Side-chain replacements in a minibinder against a Bacteroidaceae four-helix bundle protein

The target is a four-helix bundle protein from Bacteroidaceae.

Target sequence: MALTEELPIYRATYRLLNMLIRATQDFPRFYRYSLGTRMVDICLDMSMLLYKANSSYEKVELIREFLAKFGMLQMLLRVCAEQQVIDTKKVTVFALEMEKIGKQSTGWKQYNEKGQAKNGIKQ

Starting binder sequence: SLSKKELKEDLDFIELIIELLQNWVEDMEDGGDPFSMSDEELEIMIAGLSPELRRALRRMVRAMKKNNVEGLKEVKQGFKKLYRKVKDELDKQ

Modelled complex:
Amino acid sequence: MALTEELPIYRATYRLLNMLIRATQDFPRFYRYSLGTRMVDICLDMSMLLYKANSSYEKVELIREFLAKFGMLQMLLRVCAEQQVIDTKKVTVFALEMEKIGKQSTGWKQYNEKGQAKNGIKQ
Amino acid sequence: SLSKKELKEDLDFIELIIELLQNWVEDMEDGGDPFSMSDEELEIMIAGLSPELRRALRRMVRAMKKNNVEGLKEVKQGFKKLYRKVKDELDKQ
Repeated sequence: MALTEELPIYRATYRLLNMLIRATQDFPRFYRYSLGTRMVDICLDMSMLLYKANSSYEKVELIREFLAKFGMLQMLLRVCAEQQVIDTKKVTVFALEMEKIGKQSTGWKQYNEKGQAKNGIKQ
Repeated sequence: SLSKKELKEDLDFIELIIELLQNWVEDMEDGGDPFSMSDEELEIMIAGLSPELRRALRRMVRAMKKNNVEGLKEVKQGFKKLYRKVKDELDKQ
């Protein structure tokens, strides 16, 4: 089993975290604690879920939680764009990295769902 | 013509894209991951960008979908040239 830090999805999530920290440093005070801190915390939660999922043989629920956090992050970034807290060019960069994360996490969940279905048939 | 502010914003954007491309090239060299953004999703996302940036991003996504590492490296070099072009224009103002 690979170290979590070697996983492509973890590397992408870590890059996203750094992008968020850099972007939120420039937020106006009103949005910094309401949107900025919230997004960074969500991305930290996503990273923790990858550590838990990588060390668990029952991964599907942990990946589902990751995807839920990821969806919340997508929504908050849309809000940031609508409130003009992040310019639309930077939102494009976030969206490109997040497309990769979304594809990887959905594929990982589907792979493990097939394994769980097989194992659960005879109980 | 683009304002000084708009040129600075383009430089920041191009710099971030170059950084992203370096990471993606390294990921693809290590095993590559599929990329599945639809053409429609991409066009919505890039609609506010200059024609040159839109063309460059379309080439990027095409190379990503084909797992074309060499194509992606060429796209990265193209963004470096765009960075210099925009930087030169900013320095004139």

All structures and outcomes described here are computed predictions, and none has been confirmed by experiment.

1. Introducing Glu19→Asp into the starting binder is predicted to weaken binding. Glu19, on the binder's first helix, forms a salt bridge with target Arg22, whereas Asp19 makes no stable contact. The charge is unchanged, so the likely cause is reach, aspartate being one methylene shorter. The starting design is retained.

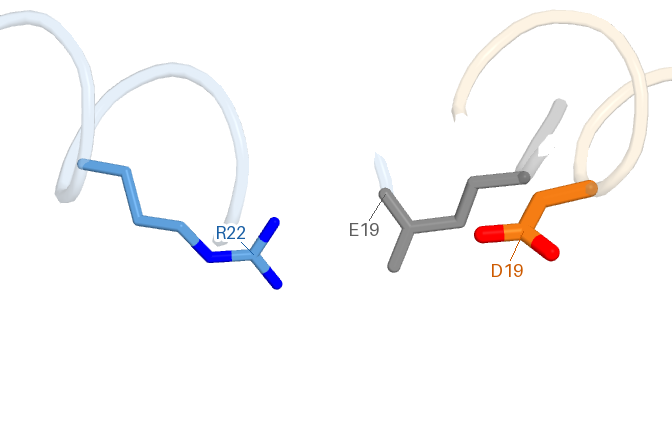
Glu19→Asp is shown with target Arg22, with the old side chain in gray, the new one in orange and target residues in blue. These views use one predicted model apiece and draw its polar contacts as dashes; the description keeps to bonds found in a majority of the models.

2. Next to the starting design, the Glu9→Asp candidate is expected to bind less well. Both side chains at this first-helix position only graze target Lys89, so the contacts do not explain the loss. The replacement is discarded.

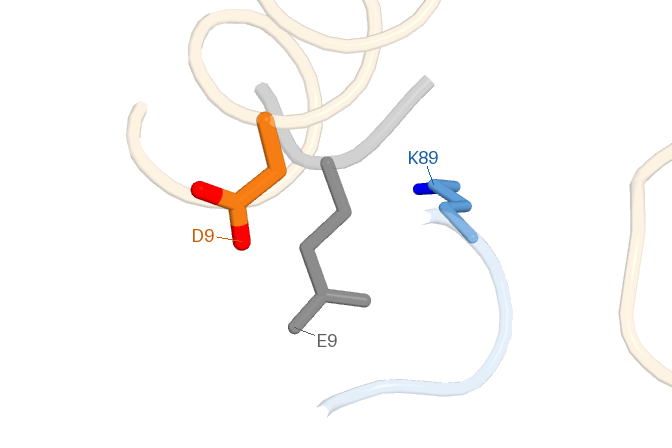
Glu9→Asp is shown beside target Lys89.

3. For Trp24→Thr/Asp27→Glu/Ser36→Asp, the prediction is a fall in binding. On the first helix, Trp24 rests against target Leu96 and Lys100 and hydrogen-bonds to Glu97, while the small Thr24 offers only a hydrogen bond to Lys100. Glu27 preserves the salt bridges to target Arg15 and Lys100. In the following loop, Asp36 gives up the serine's contact with target Lys103, and binder Met37 leaves target Glu99. Loss of the broad indole surface is a plausible cause, although it is not tested alone. The candidate is set aside.

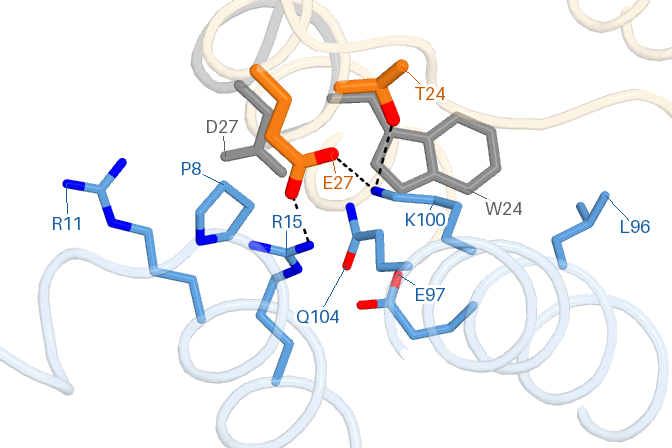
Trp24→Thr and Asp27→Glu are shown among target residues including Arg15, Leu96, Glu97 and Lys100.

4. With Leu20→Tyr/Asp27→Asn/Pro34→Arg, the predicted outlook for binding is strongly negative. Originally, Leu20 on the first helix lies against target Leu96 and Glu97, Asp27 pairs with target Arg15 and Lys100, and loop residue Pro34 brushes target Lys103. The candidate cannot be placed reliably, so its contacts are unknown. Added bulk at 20, lost charge at 27 and a positive charge near Lys103 could each contribute. None is kept.

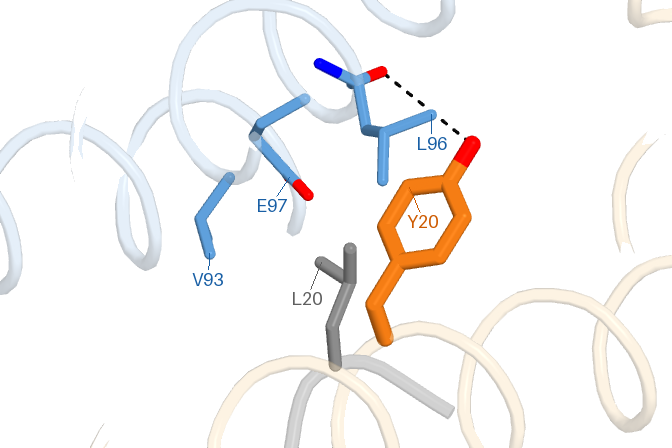
Leu20→Tyr is shown with target Val93, Leu96 and Glu97.

5. Introducing Leu20→Phe/Trp24→Met/Asp27→Gln should, by prediction, make binding much weaker. Phe20 still meets target Leu96 and Glu97, but Met24 loses the tryptophan's contacts except for a slight touch on target Lys100. Neutral Gln27 exchanges the salt bridges to target Arg15 and Lys100 for a hydrogen bond to Gln104. Binder Phe35 gains contact with target Leu96, apparently too little to offset the lost packing and charge pairing. The starting design stands.

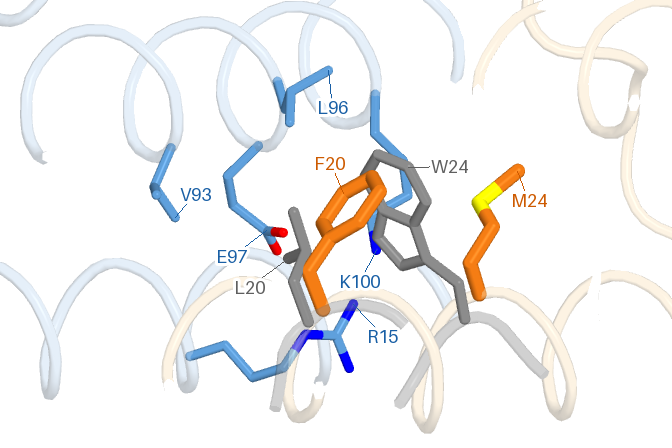
Leu20→Phe and Trp24→Met are shown with target Arg15, Val93, Leu96, Glu97 and Lys100.

6. Compared with the starting design, the Leu16→Asp/Asp30→Glu/Pro34→Leu candidate is predicted to bind better. On the first helix, Asp16 keeps the contact with target Val93 and Glu30 keeps the salt bridge to target Arg11. In the loop, Leu34 settles against target Lys103, which proline only brushed. Binder Leu20 also gains the contact with Val93 that Ile17 loses. An extra acid near target Arg22 and Lys90 may help, as may leucine's packing on the lysine side chain, but their effects cannot be separated. All three replacements are carried forward in what is now the best design so far.

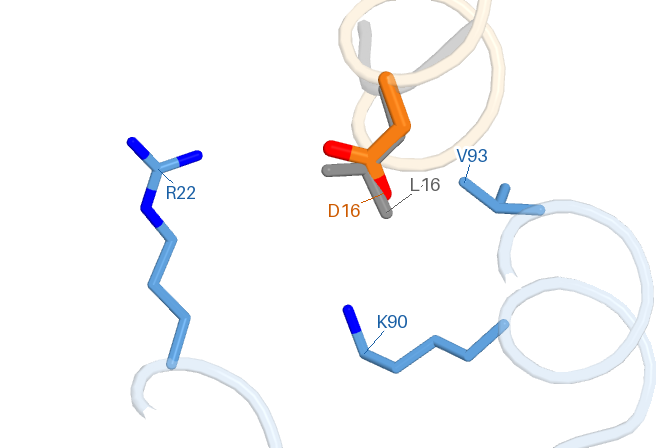
Leu16→Asp is shown with target Arg22, Lys90 and Val93.

7. For Glu30→Leu, predicted binding is essentially flat. Leu30 cannot form the salt bridge with target Arg11 and scarcely meets it, but binder Glu26, one helical turn away, takes over the pairing. This suggests that the arginine does not depend on position 30 for a partner. Glu30 is retained.

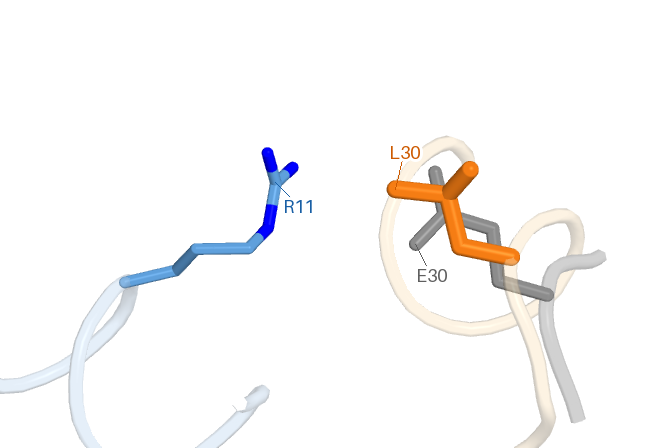
Glu30→Leu is shown beside target Arg11.

8. With Leu20→Lys/Met37→Tyr/Val61→Leu, the computed outlook is sharply negative. Lys20 leaves target Leu96 and reaches Met19, while staying against Val93 and Glu97. In the loop, Tyr37 lies against target Arg78 and Ala95 instead of Glu99, and position 61 on the third helix remains marginal to target Leu96. The binder shifts, gaining some contacts but losing the Trp24 hydrogen bond to target Glu97 and the Glu30 salt bridge to target Arg11. A charge beside a hydrophobic patch may drive this, though the other replacements could also be responsible. The candidate is dropped.

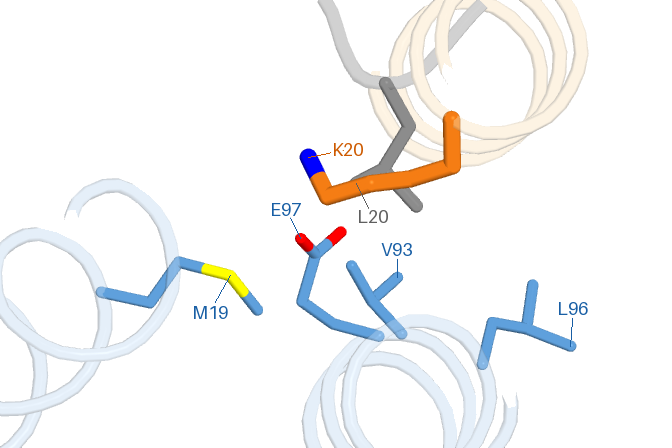
Leu20→Lys is shown with target Met19, Val93, Leu96 and Glu97.

9. Adding Asp33→Leu/Phe35→Trp/Leu57→Trp is expected to weaken binding greatly. In the best design so far, loop residue Asp33 pairs with target Lys100 and hydrogen-bonds to Gln104, Phe35 lies against target Glu99 and Lys100, and Leu57 on the third helix just reaches target Leu96. No dependable arrangement emerges for the candidate. Removing the carboxylate or accommodating the large indole rings could each disturb the fit. The replacements are not adopted.

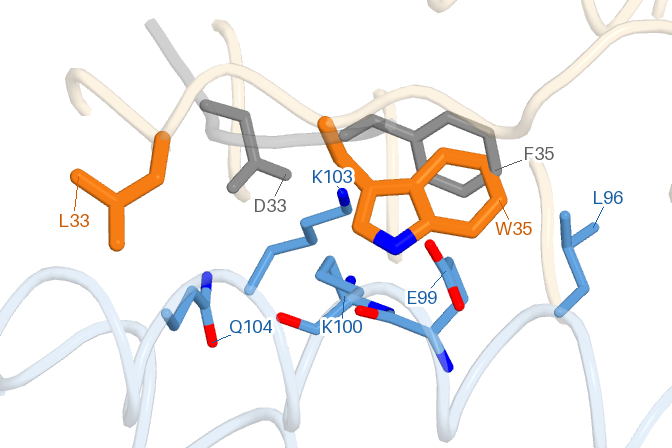
Asp33→Leu and Phe35→Trp are shown with target Leu96, Glu99, Lys100, Lys103 and Gln104.

10. Next to the best design so far, the Asp10→Tyr candidate is predicted to bind far worse. Asp10, early in the first helix, forms a salt bridge with target Lys89, and with tyrosine the binder's placement becomes uncertain. Because the replacement is made alone, it points to a need for a small acidic residue here, although lost charge and added bulk cannot be distinguished. Asp10 stays.

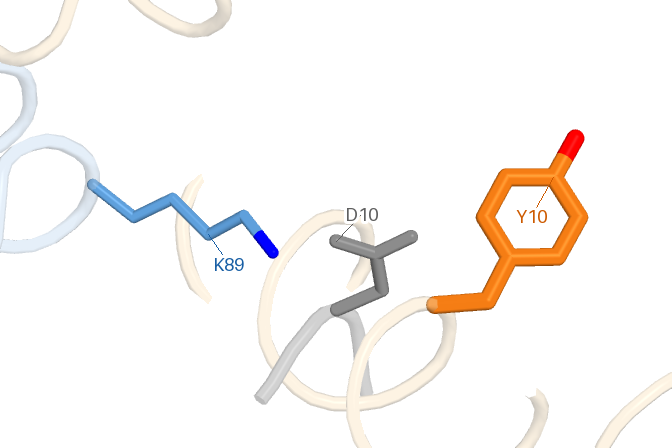
Asp10→Tyr is shown with target Lys89, with the candidate laid onto the earlier design's pose.

11. For Asp27→Phe, the prediction is a steep fall in binding. Asp27 bridges target Arg15 and Lys100, and without it no reliable complex is obtained. An uncharged aromatic ring is presumably ill suited to a site between positive side chains. This agrees with the losses in earlier candidates carrying Asn27 or Gln27, and aspartate is kept.

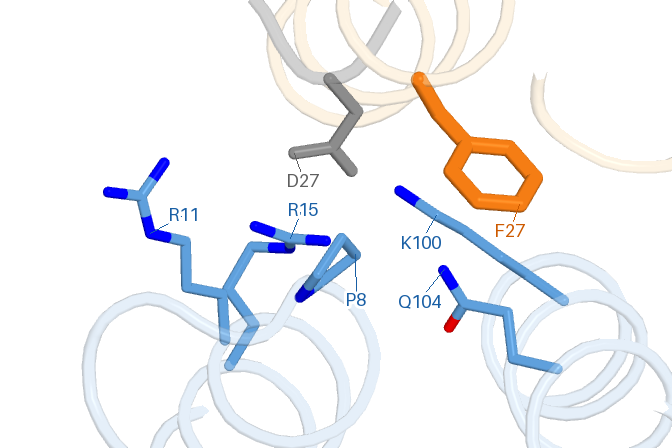
Asp27→Phe is shown among target residues including Arg11, Arg15, Lys100 and Gln104.

12. With Met45→Leu, the predicted outlook for binding is positive. On the second helix, both residues lie against target Thr92, Ala95 and Leu96 and make a backbone hydrogen bond to Thr92. Elsewhere, binder Met37 gains contact with target Leu96 and binder Leu20 leaves target Val93. The contacts at position 45 do not themselves explain the gain, but the branched, less flexible leucine may fit this largely nonpolar patch more snugly. The replacement is carried forward into the best design so far.

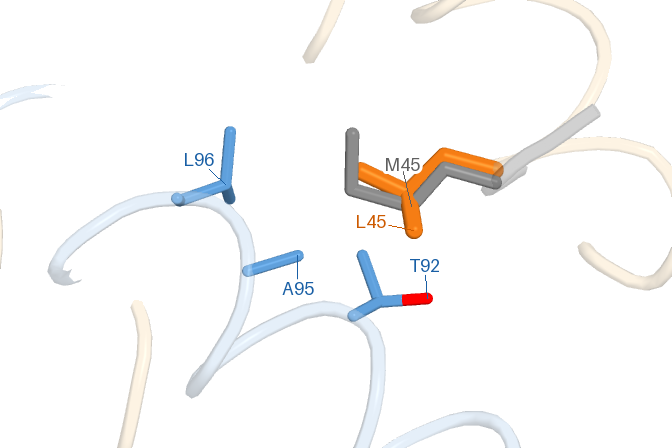
Met45→Leu is shown with target Thr92, Ala95 and Leu96.

13. Introducing Tyr83→Arg is predicted to make no appreciable difference to binding. The position lies on the binder's fourth helix, and neither residue makes a lasting contact with the target, which probably accounts for the indifference. Tyr83 remains.

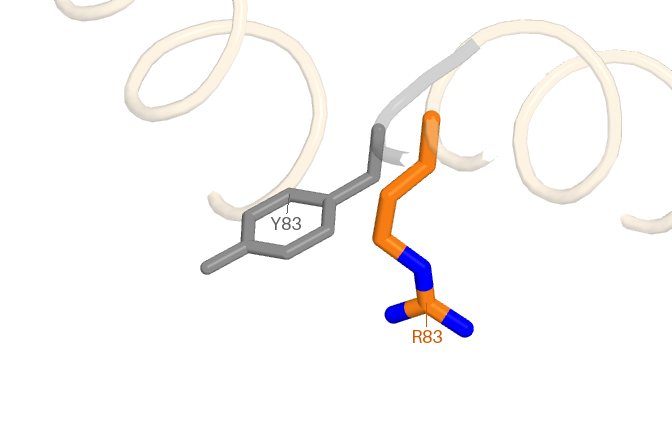
Tyr83→Arg is shown with no target residue close enough to be drawn.

14. Relative to the best design so far, the Leu34→Met/Phe35→Tyr/Leu57→Lys candidate is expected to bind worse. Met34 loses the contact with target Lys103, Tyr35 moves from target Glu99 toward Lys103 while keeping Lys100, and Lys57 loses a marginal contact with target Leu96. Neighboring loop residues rearrange: binder Asp33 no longer rests on target Lys100, and Ser36 trades its hydrogen bond to target Glu99 for a backbone one to Lys103. The loop may fit less well, but no single replacement can be blamed, and none is kept.

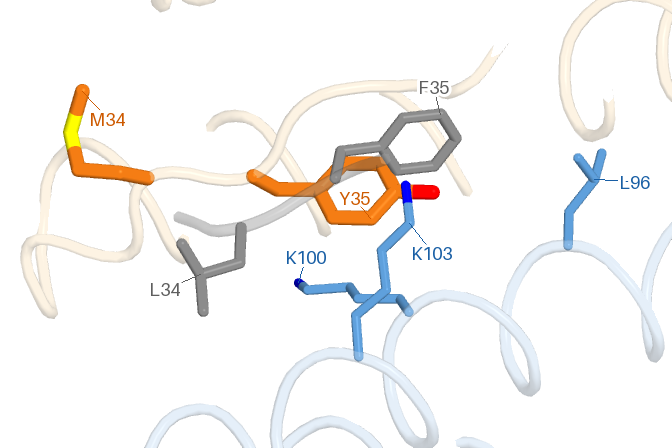
Leu34→Met and Phe35→Tyr are shown with target Leu96, Lys100 and Lys103, with the old binder laid onto the new pose.

15. For Glu30→Arg, computed binding is about level. Arg30 lies against target Arg11, replacing a salt bridge with neighboring like charges, while binder Asp33 and Leu34 lose their contacts with target Lys100 and Lys103, respectively. These contacts do not explain the tolerance. Together with the leucine result, however, it suggests that position 30, at the edge of the interface, contributes little. Glu30 is left in place.

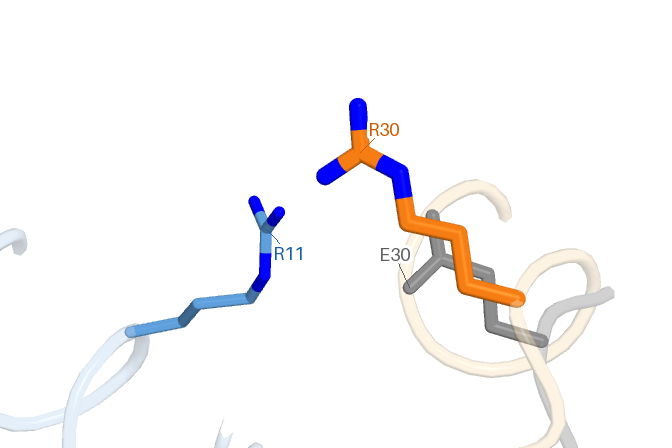
Glu30→Arg is shown beside target Arg11.

16. With Asp10→Asn/Glu19→Ser/Asn23→Phe, the predicted outlook is strongly negative. All three positions lie on the first helix. Asn10 reduces the salt bridge with target Lys89 to a hydrogen bond, and Ser19 loses target Arg22, which pairs with binder Asp16 instead. Phe23 extends the asparagine's contact with target Arg15 to Arg11, Ala12 and Lys100, but binder Asp27 loses its bridge to Arg15 and binder Trp24 its hydrogen bond to target Glu97. The wider packing appears not to repay the lost polar interactions. The candidate is discarded.

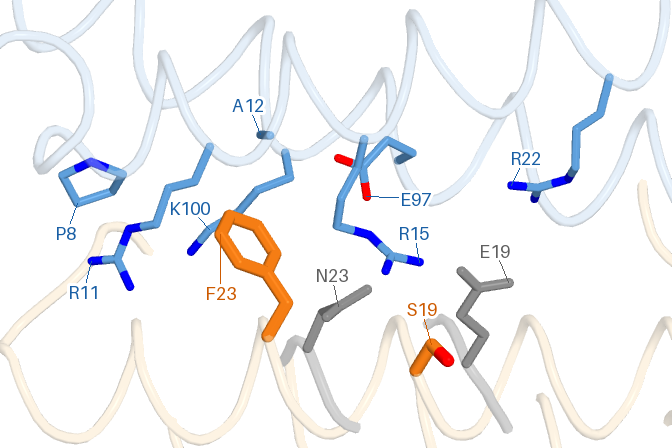
Glu19→Ser and Asn23→Phe are shown among target residues including Arg11, Ala12, Arg15, Arg22 and Lys100.

17. Adding Glu9→Phe is predicted to weaken binding. In the best design so far, Glu9 forms a salt bridge with target Lys89, whereas Phe9 lies against target Asp87, a charged partner with little to offer a hydrophobic ring. Since aspartate also fared worse here, the position seems to need both the charge and the length of glutamate. Glu9 is retained.

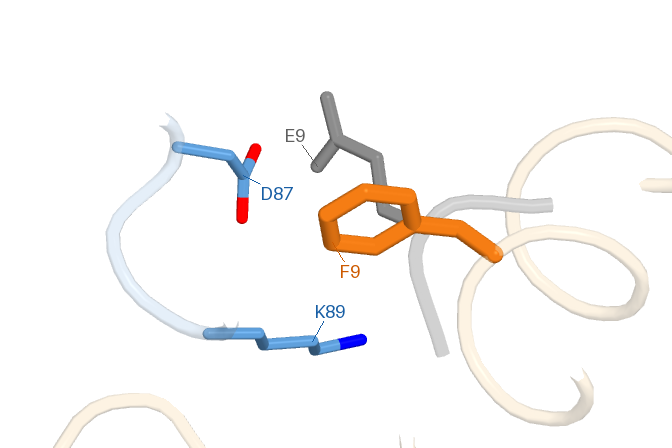
Glu9→Phe is shown with target Asp87 and Lys89.

18. Next to the best design so far, the Leu20→His candidate is expected to bind less well. His20 contacts target Met19 and Val93 instead of Leu96 and Glu97. Binder Asp16 also leaves target Val93, and binder Met37 loses a backbone hydrogen bond to target Glu99. A flat, polar ring probably suits this site less well than an aliphatic chain, consistent with the losses in candidates carrying Tyr, Phe or Lys here alongside other replacements. Leu20 is kept.

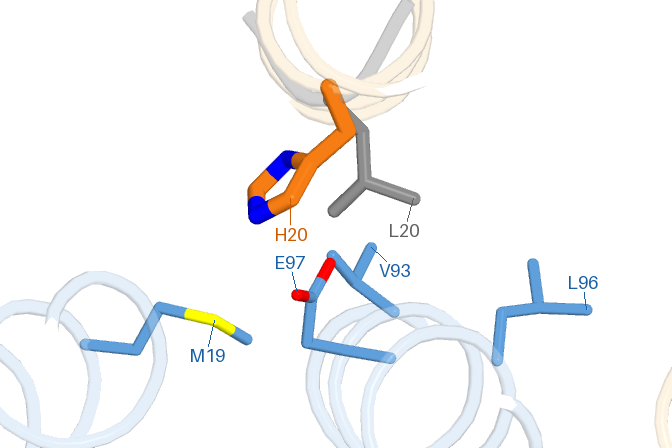
Leu20→His is shown with target Met19, Val93, Leu96 and Glu97.

The best design overall is candidate 12, which carries Leu16→Asp/Asp30→Glu/Pro34→Leu/Met45→Leu. It is predicted to bind far better than the starting design, and its interface is modelled with confidence.

Final binder sequence: SLSKKELKEDLDFIEDIIELLQNWVEDMEEGGDLFSMSDEELEILIAGLSPELRRALRRMVRAMKKNNVEGLKEVKQGFKKLYRKVKDELDKQ

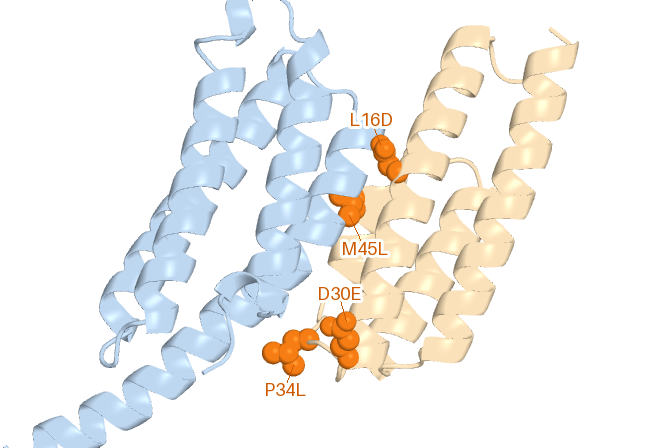
The whole final complex is shown with the target in pale blue, the binder in pale orange and the side chains that differ from the start as orange spheres.

Against this target, the predictions favor a binder that covers the patch formed by target Thr92, Val93, Ala95 and Leu96 with hydrophobic side chains. Leucine is preferred at binder positions 20 and 45, accompanied by Phe13, Met37 and Met60. Trp24 combines packing with a hydrogen bond to target Glu97, although it is only ever replaced together with other residues.

Around this patch, the predictions favor acids facing the target's positive charges. Single replacements support binder Glu9 and Asp10 at target Lys89, Glu19 at target Arg22, and Asp27 between target Arg15 and Lys100. Binder Asp16, which pairs with target Lys90 in the final model, and the loop residues Asp33, Leu34 and Phe35, which lie along target Glu99 to Gln104, have support only from combined replacements. Binder positions 30 and 83 tolerate the changes tried. The predictions weigh against shortening the glutamates at 9 and 19, placing aromatic rings at 9, 10 or 27, and putting a ring or a charge in place of Leu20.